The target is a translation elongation factor EF1B beta/delta subunit guanine nucleotide exchange domain-containing protein from Bilateria.

Target sequence: RATLMTRLPSAKSRYVLPATPPATPNDASDEEDIDLFGSDDEAESAEVARIKEKRLAEYAAKKSKKPALIAKSSILLDVKPWDDETDMSKLEECVRSVSMDGLLWGQSKLVPVGYGIKKLQIGCVVEDDKVGTDMLEEAITAFEEYVQSVDVAAFNKI

Starting binder sequence: SEAERIIERIMREVERLEGPEGRDMLLVLMIVYRRAEGISSSFRRRARAFMERAYRRLEAARHQ

Co-folded model of the target and the binder:
Amino acid sequence: RATLMTRLPSAKSRYVLPATPPATPNDASDEEDIDLFGSDDEAESAEVARIKEKRLAEYAAKKSKKPALIAKSSILLDVKPWDDETDMSKLEECVRSVSMDGLLWGQSKLVPVGYGIKKLQIGCVVEDDKVGTDMLEEAITAFEEYVQSVDVAAFNKI
Amino acid sequence: SEAERIIERIMREVERLEGPEGRDMLLVLMIVYRRAEGISSSFRRRARAFMERAYRRLEAARHQ
């Protein structure tokens, strides 16, 4: 059992924010009371709208770029050990140490294949013109102490 | 022997499986075979021949 005193600062430090932080200045009636924020009035709405419009323009510019110039694929690999005594944590460490331009590793899991033997199933995203499955397989099988073979379990264009 | 029965069961699994599942089970078979004791020489010869045929079949299917 952990010897840590895992006592978090608790409800004793509650925040009571009855009033909002400093309100924006208004020309007609500031604060339209403490009670309002969703403001119905135009002056504060105009500034908020301007900020939102800026955010929206930034977002739209960012999103309007087509990824058609960069073709990518999602690859799921099965990496198989030599036996049931192979250190699968070290095997995964080796696989993730493979680094090349256009390669991004994703999540992984150990999948049982029977009789105490497991394989590492790991996903990645690759840029199609930079990384091919042959390059991944060659790089991963180079870890001869841990890796017996590699299969492509799934391959999907994104 | 017990080892021979286990190996025979795994060989039947390999025989009916295709693709990646078959290759997974062939790996299992090779590991179990390597560790087995009490295997007659005739069984050993048969098992090695089976594994060689299964390897060729399953590797050929890797290329469709």

Every structure and binding effect described here is a computational prediction, not a measurement.

Round 1 swaps Arg23 to Met in the binder, and the predicted verdict on binding is much worse. In helix 2 of the starting design, Arg23 forms a salt bridge with the target's Asp151, despite lying near the like charge of Lys80. With Met there, the binder has no reliable modelled placement. A neutral side chain cannot make the bridge, which probably explains the loss. The starting design is kept.

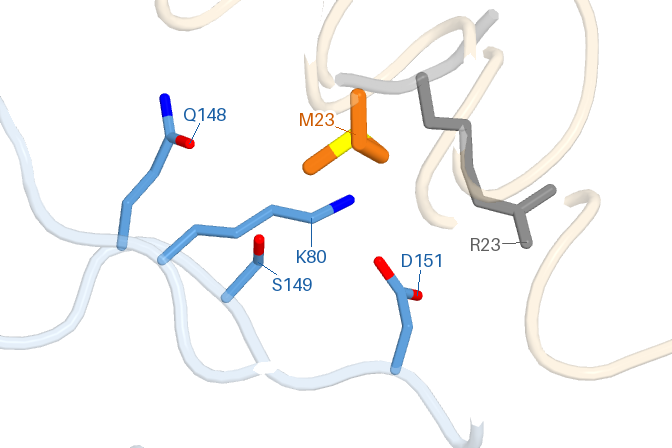
Arg23 to Met near the target's Lys80, Gln148, Ser149 and Asp151, with the old side chain gray, the new one orange and target residues blue. Only one of the repeated predictions is pictured each time, with dashes for its possible hydrogen bonds; the text counts only contacts that most of the models share.

With Met30 to Trp in round 2, the binder is predicted to hold the target about as firmly. Met30, in helix 2, has no stable contact, whereas Trp reaches the target's Met5, Leu8 and Pro9, and binder Tyr55 meets target Leu4. This extra packing near the target's N-terminus brings no evident benefit, and the swap is dropped.

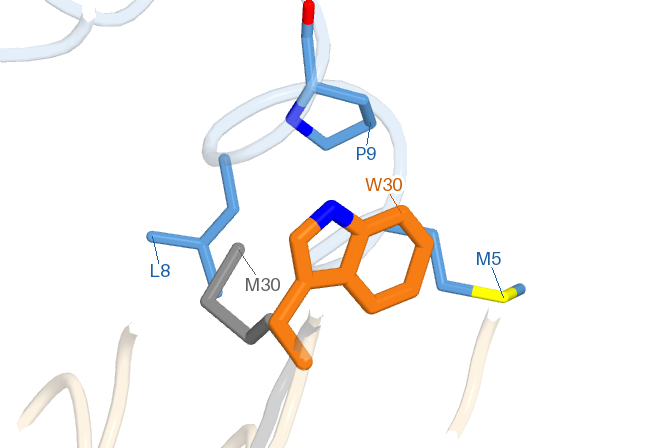
Met30 to Trp, superposed, with the target's Met5, Leu8 and Pro9.

Round 3, Arg9 to Glu, leaves computed binding essentially level with the best design so far. Either side chain only grazes the target's Tyr115 from helix 1, although the binder's placement shifts. Charge appears to matter little at this peripheral position, and Arg9 stays.

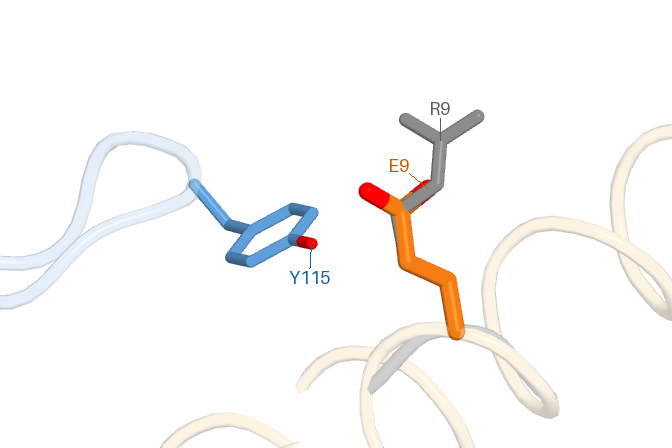
Arg9 to Glu, superposed, with the target's Tyr115.

For Leu27 to Trp in round 4, predicted binding is greatly improved. Leu27, in helix 2, lies against the target's Lys80 and Gln148. Trp leaves Gln148 but spreads across Lys80, Pro81, Val113, Ile117, Lys118 and Lys119, and hydrogen-bonds to the Pro81 backbone. The indole seems well suited here, offering a broad face to hydrophobic residues and lysine stems, and an NH to the backbone. Binder Arg34 and Arg35 gain hydrogen bonds to the target backbone at Trp82 and Tyr115, respectively. Binder Asp24 loses its packing against Val113 and Lys119, and Arg35 its bridge to Asp83. This becomes the best design so far.

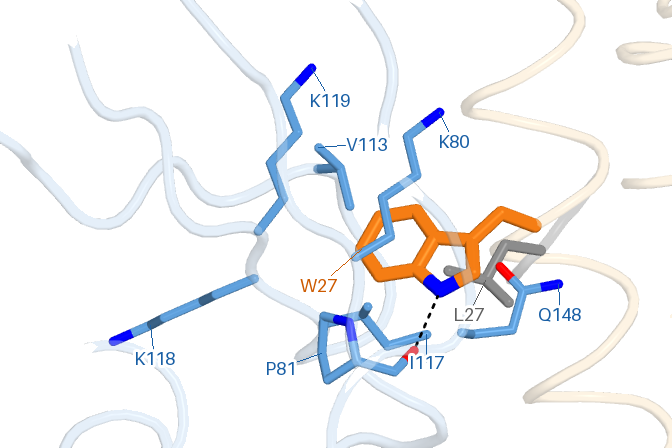
Leu27 to Trp among the target's Lys80, Pro81, Val113, Ile117, Lys118, Lys119 and Gln148.

With Pro20 to Gln and Met25 to Arg in round 5, the binder is expected to hold the target more firmly. Neither original helix 2 residue has a lasting contact. Gln20 brushes the target's Lys80 and Asp151 to Ala153, while Arg25 hydrogen-bonds to the Val113 backbone. As the binder repositions, its Arg35 settles against Tyr115 and its Val28 leaves Ile117. The new hydrogen bond may help, but neither swap can be credited alone. Both join Trp27 in the best design so far.

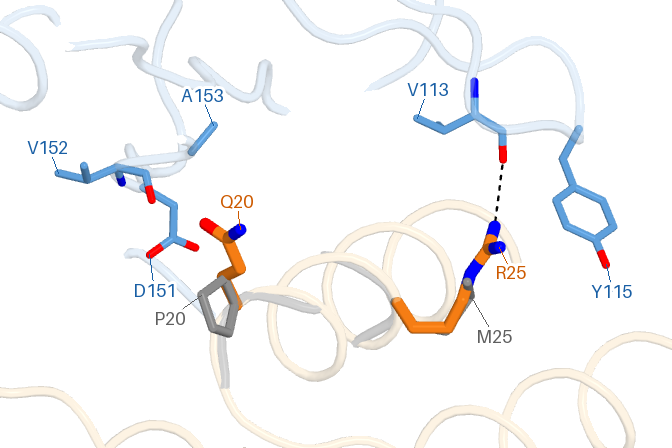
Pro20 to Gln and Met25 to Arg, superposed, with the target's Val113, Tyr115, Asp151, Val152 and Ala153.

Round 6, Glu59 to Asn with Arg62 to Met, is a predicted regression from the best design so far. Position 59, in helix 3, loses a faint contact with the target's Tyr15. Loop residue 62 trades its salt bridge to Asp151 for packing against Ser13, and binder Tyr55 meets target Pro9 in a shifted pose. The lost bridge is a plausible cause, though the swaps are not separated. Neither is kept.

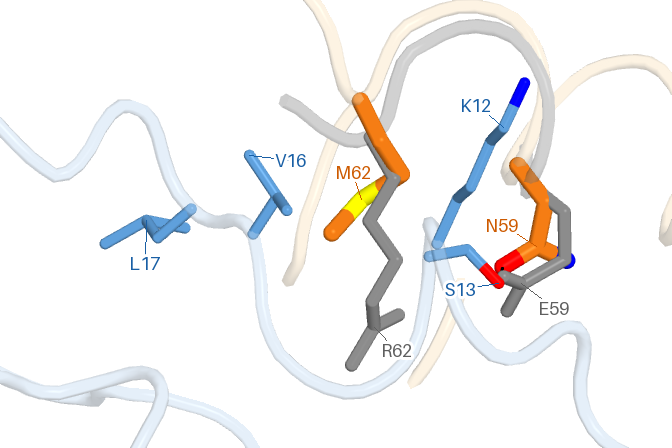
Arg62 to Met and Glu59 to Asn, superposed, with the target's Lys12, Ser13, Val16 and Leu17.

For Arg35 to Gln in round 7, the computed verdict on binding is worse. From helix 2, Arg35 forms a salt bridge with the target's Asp84, rests against Tyr115 and hydrogen-bonds to its backbone. Gln manages only a hydrogen bond to Asp84. The binder shifts and gains contacts at target Ala153 and Leu8, but these apparently cannot replace the reach and charge of Arg, which stays.

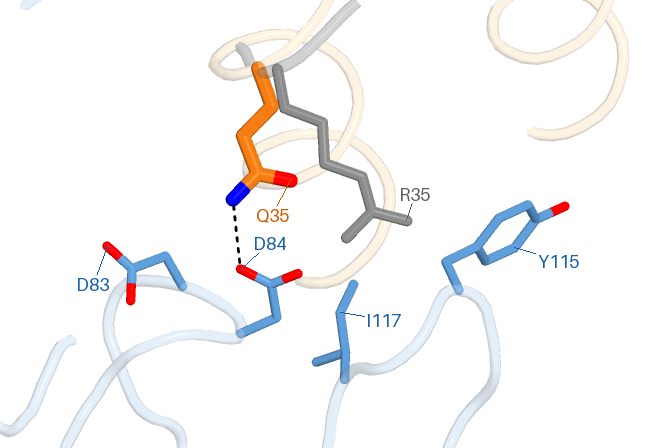
Arg35 to Gln near the target's Asp83, Asp84, Tyr115 and Ile117.

With Arg23 to Met and Arg35 to Met in round 8, the modelled binder holds the target far less firmly. Met23 merely skims the target's Lys80, and Met35 lies against Asp84 without engaging Tyr115. Both positions lose their salt bridges. In the altered pose, binder Gln20 hydrogen-bonds to target Asp151, but binder Asp24 also approaches that like charge. The result fits the earlier single swaps at both positions, and the pair is discarded.

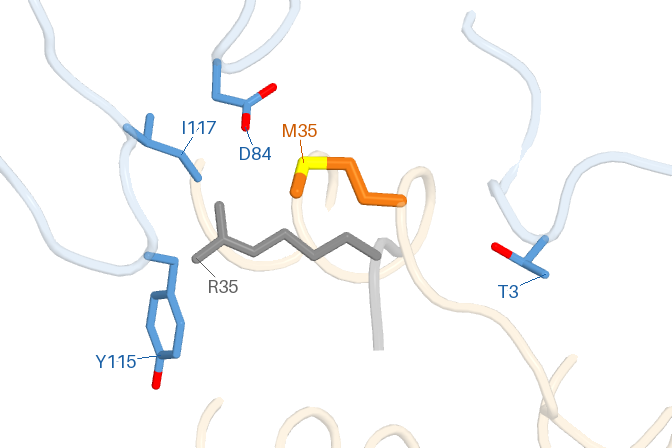
Arg35 to Met near the target's Thr3, Asp84, Tyr115 and Ile117.

Round 9, Arg23 to Glu, falls behind the best design so far in predicted binding. A salt bridge with the target's Asp151 becomes a meeting of like charges. The binder moves, its Asp24 also nears Asp151, and its Arg62 loses the bridge there, while Gln20 and Tyr55 pick up some packing. Since neutral and acidic replacements both fare poorly, position 23 appears to need positive charge. Arg23 stays.

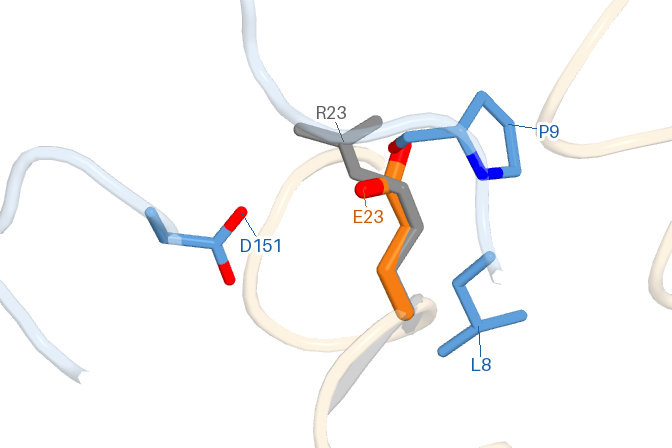
Arg23 to Glu, superposed, with the target's Leu8, Pro9 and Asp151.

For Ala60 to Leu in round 10, predicted binding is roughly steady. Neither residue makes a persistent contact from helix 3, so the added hydrophobic bulk seems to find no partner. The swap is not carried forward.

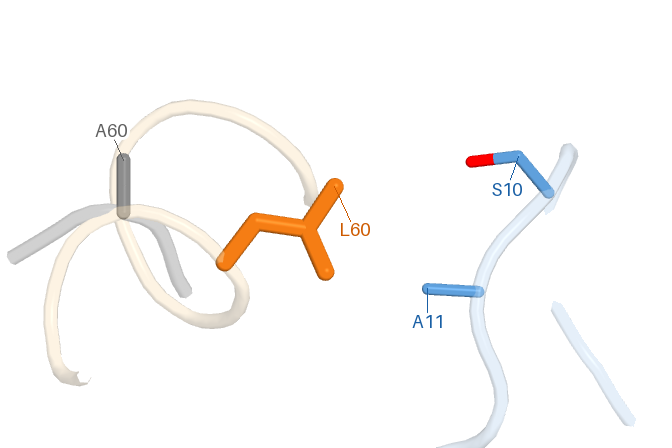
Ala60 to Leu, superposed, with the target's Ser10 and Ala11.

With Ile31 to Arg and Glu52 to Met in round 11, the binder is expected to hold the target much less firmly. Ile31, in helix 2, nestles against the target's Trp82, Asp83 and Ile117, while Glu52, in helix 3, has no regular partner. The variant cannot be placed with confidence. Putting a long, charged side chain into a packed site is the likelier problem, but Met52 may contribute. Both swaps are dropped.

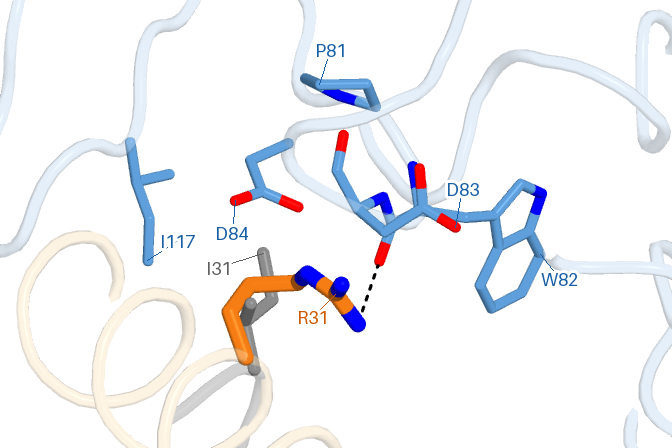
Ile31 to Arg near the target's Pro81, Trp82, Asp83, Asp84 and Ile117.

Round 12, Arg34 to Lys with Gln64 to Phe, shows no clear computed change from the best design so far. In this design, helix 2 residue Arg34 only brushes the target's Trp82 and Asp83, and Lys brushes Trp82. The binder's C-terminal residue stays unengaged in either form. The pose moves, but both positions look marginal, and neither swap is kept.

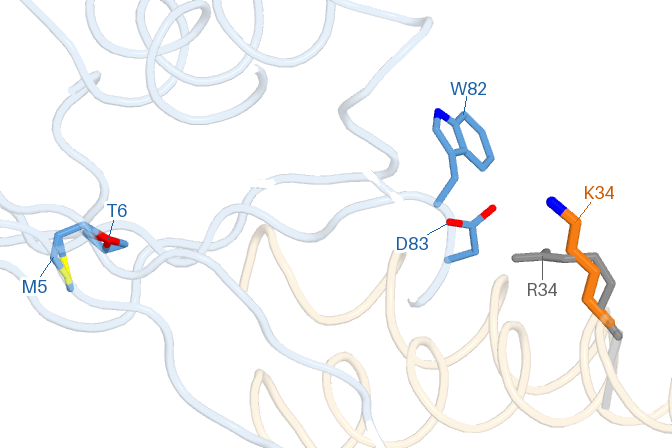
Arg34 to Lys near the target's Met5, Thr6, Trp82 and Asp83.

For Arg48 to Ile in round 13, predicted binding is sharply worsened. Arg48, in helix 3, only lies near the like charge of the target's Arg1, and Ile has no stable contact, so local contacts do not explain the result. The effect may be indirect: the binder shifts, its Ile6 and Ile10 leave Tyr115, its Arg25 loses the Val113 backbone, and its Asp24 nears Asp151. New contacts from binder Gln20 and Tyr55 evidently do not compensate. Arg48 stays.

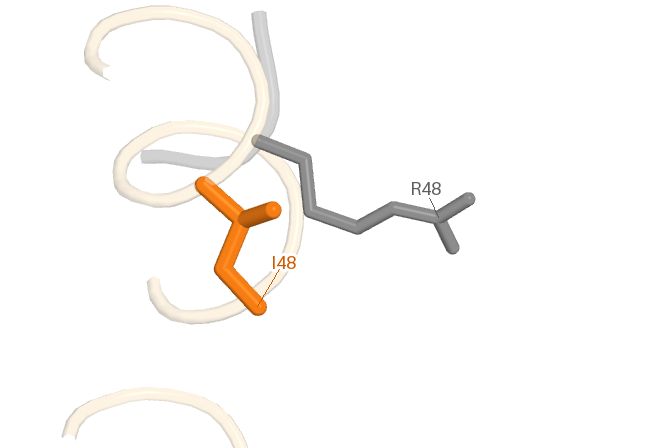
Arg48 to Ile, superposed, with no target residue close enough to be drawn.

With Val32 to Phe in round 14, the binder's predicted hold is about the same. Both residues lie against the target's Tyr115 from helix 2. In the adjusted pose, binder Glu13 engages Tyr115 and Gln20 hydrogen-bonds to Asp78, but Ile6 leaves Tyr115, Val28 leaves Val113, and Arg35 loses its backbone hydrogen bond. Gains and losses seem to cancel, and Val32 is retained.

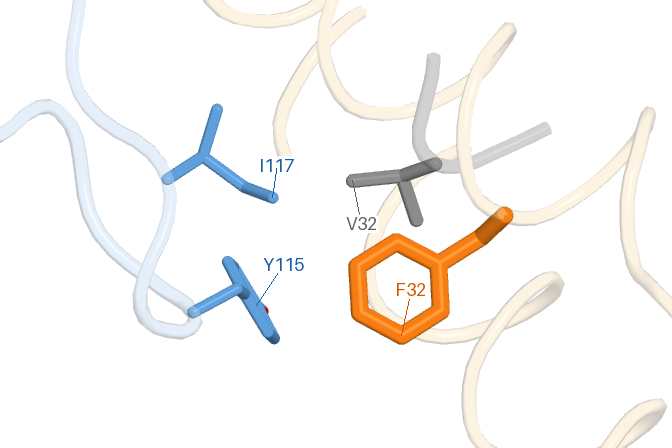
Val32 to Phe beside the target's Tyr115 and Ile117.

Round 15, Asp24 to Asn with Arg62 to Glu, is a modelled step back from the best design so far. Asp24, in helix 2, bridges the target's Lys80 and Lys119 despite nearby Asp78, whereas Asn only hydrogen-bonds to Lys80. Glu62 lacks the old bridge to Asp151, and binder Arg23 loses its own as the pose changes. Weaker charge pairing probably accounts for the decline, though each swap's share is unknown. Both are dropped.

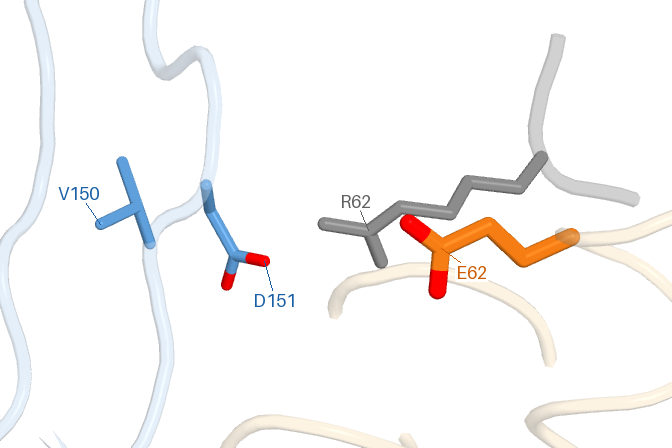
Arg62 to Glu near the target's Val150 and Asp151.

For Leu26 to Met and Arg35 to Met in round 16, the predicted verdict on binding is worse. Position 26, in helix 2, has no consistent contact before or after. In a shifted pose, Met35 again rests on the target's Asp84, without the salt bridge or the Tyr115 contacts. Round 7 makes the loss of Arg35 the likely cause, and neither swap is kept.

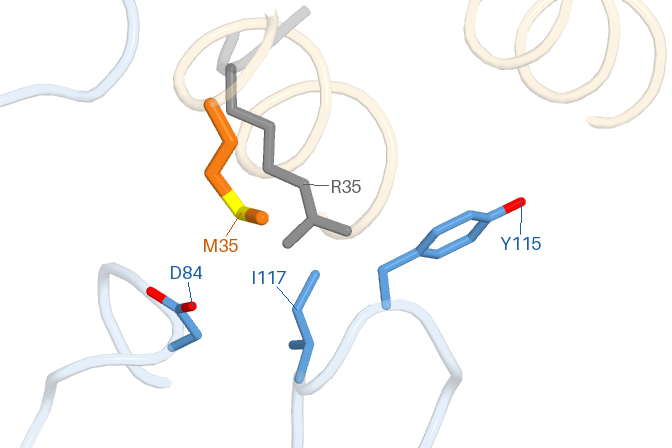
Arg35 to Met beside the target's Asp84, Tyr115 and Ile117.

With Ile10 to Leu and Glu59 to Tyr in round 17, the binder is computed to hold the target less firmly. Leu10 preserves helix 1 packing against the target's Tyr115, and Tyr59 loses the slight touch on Tyr15. The binder shifts, its Gln20 hydrogen-bonding to the Val152 backbone and its Arg62 pairing with Glu137. These contacts offer no clear explanation, and both swaps are discarded.

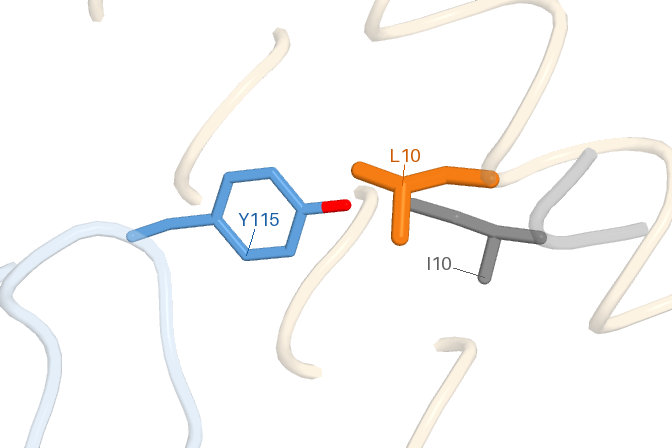
Ile10 to Leu beside the target's Tyr115.

Round 18, Arg48 to Lys with Glu52 to Arg, roughly matches the best design so far in predicted binding. The pose shifts, and neither new helix 3 residue keeps a target contact. Set against Ile48, this suggests that position 48 prefers a long, polar or positive side chain, although Arg52 complicates the comparison. The pair is not adopted.

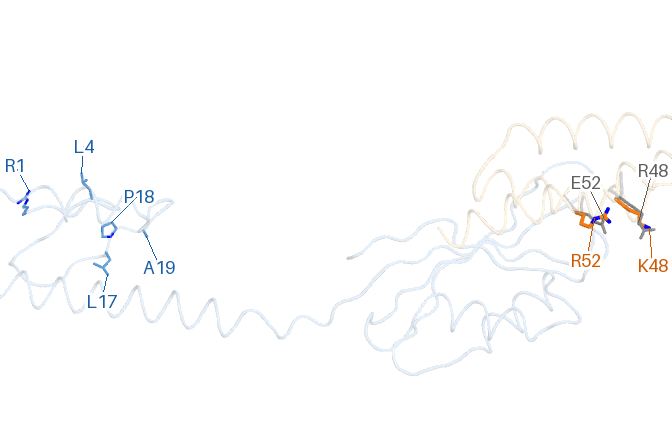
Arg48 to Lys and Glu52 to Arg near the target's Arg1, Leu4, Leu17, Pro18 and Ala19.

For Arg34 to Asp in round 19, computed binding is about steady. The light contacts with the target's Trp82 and Asp83 disappear, and binder Gln20 hydrogen-bonds to the Ala153 backbone as the pose moves. Tolerance of both Lys and Asp suggests that charge here matters little. Arg34 stays.

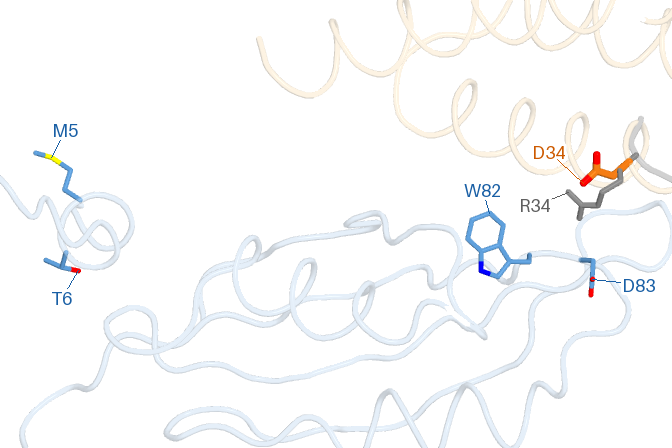
Arg34 to Asp near the target's Met5, Thr6, Trp82 and Asp83.

The best design overall comes from round 5 and carries Pro20 to Gln, Met25 to Arg and Leu27 to Trp. It is predicted to bind far better than the start, with a confidently modelled interface.

Final binder sequence: SEAERIIERIMREVERLEGQEGRDRLWVLMIVYRRAEGISSSFRRRARAFMERAYRRLEAARHQ

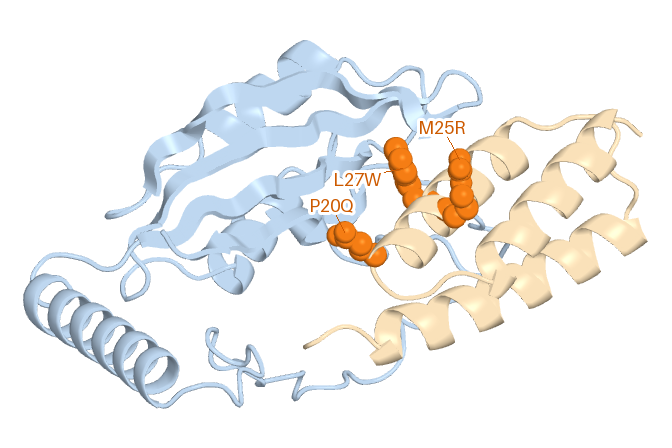
The final complex, with the target pale blue, the binder pale orange and side chains that differ from the start as orange spheres.

The predictions favor a binder whose helix 2 carries most of the interface. The clearest gain is Trp at position 27, covering the target's Lys80, Pro81, Val113, Ile117 and Lys119 and hydrogen-bonding to the Pro81 backbone. Around it, the favored design places hydrophobic Ile31 against the target's Trp82, Asp83 and Ile117, and Ile6, Ile10, Val28 and Val32 against Tyr115. Charged residues complete the site, with binder Arg23 pairing with target Asp151 and binder Arg35 spanning target Asp84 and Tyr115. Paired swaps give less certain support for Gln20 and Arg25, for an acid at position 24 facing the target's lysines, and for Arg62 facing Asp151.

The predictions disfavor removing the positive charge at binder position 23 or 35, placing Ile at 48 and, probably, introducing a charge at 31. They show no clear reward for extra bulk at 30, 32 or 60, or for reversing the charge at 9 or 34.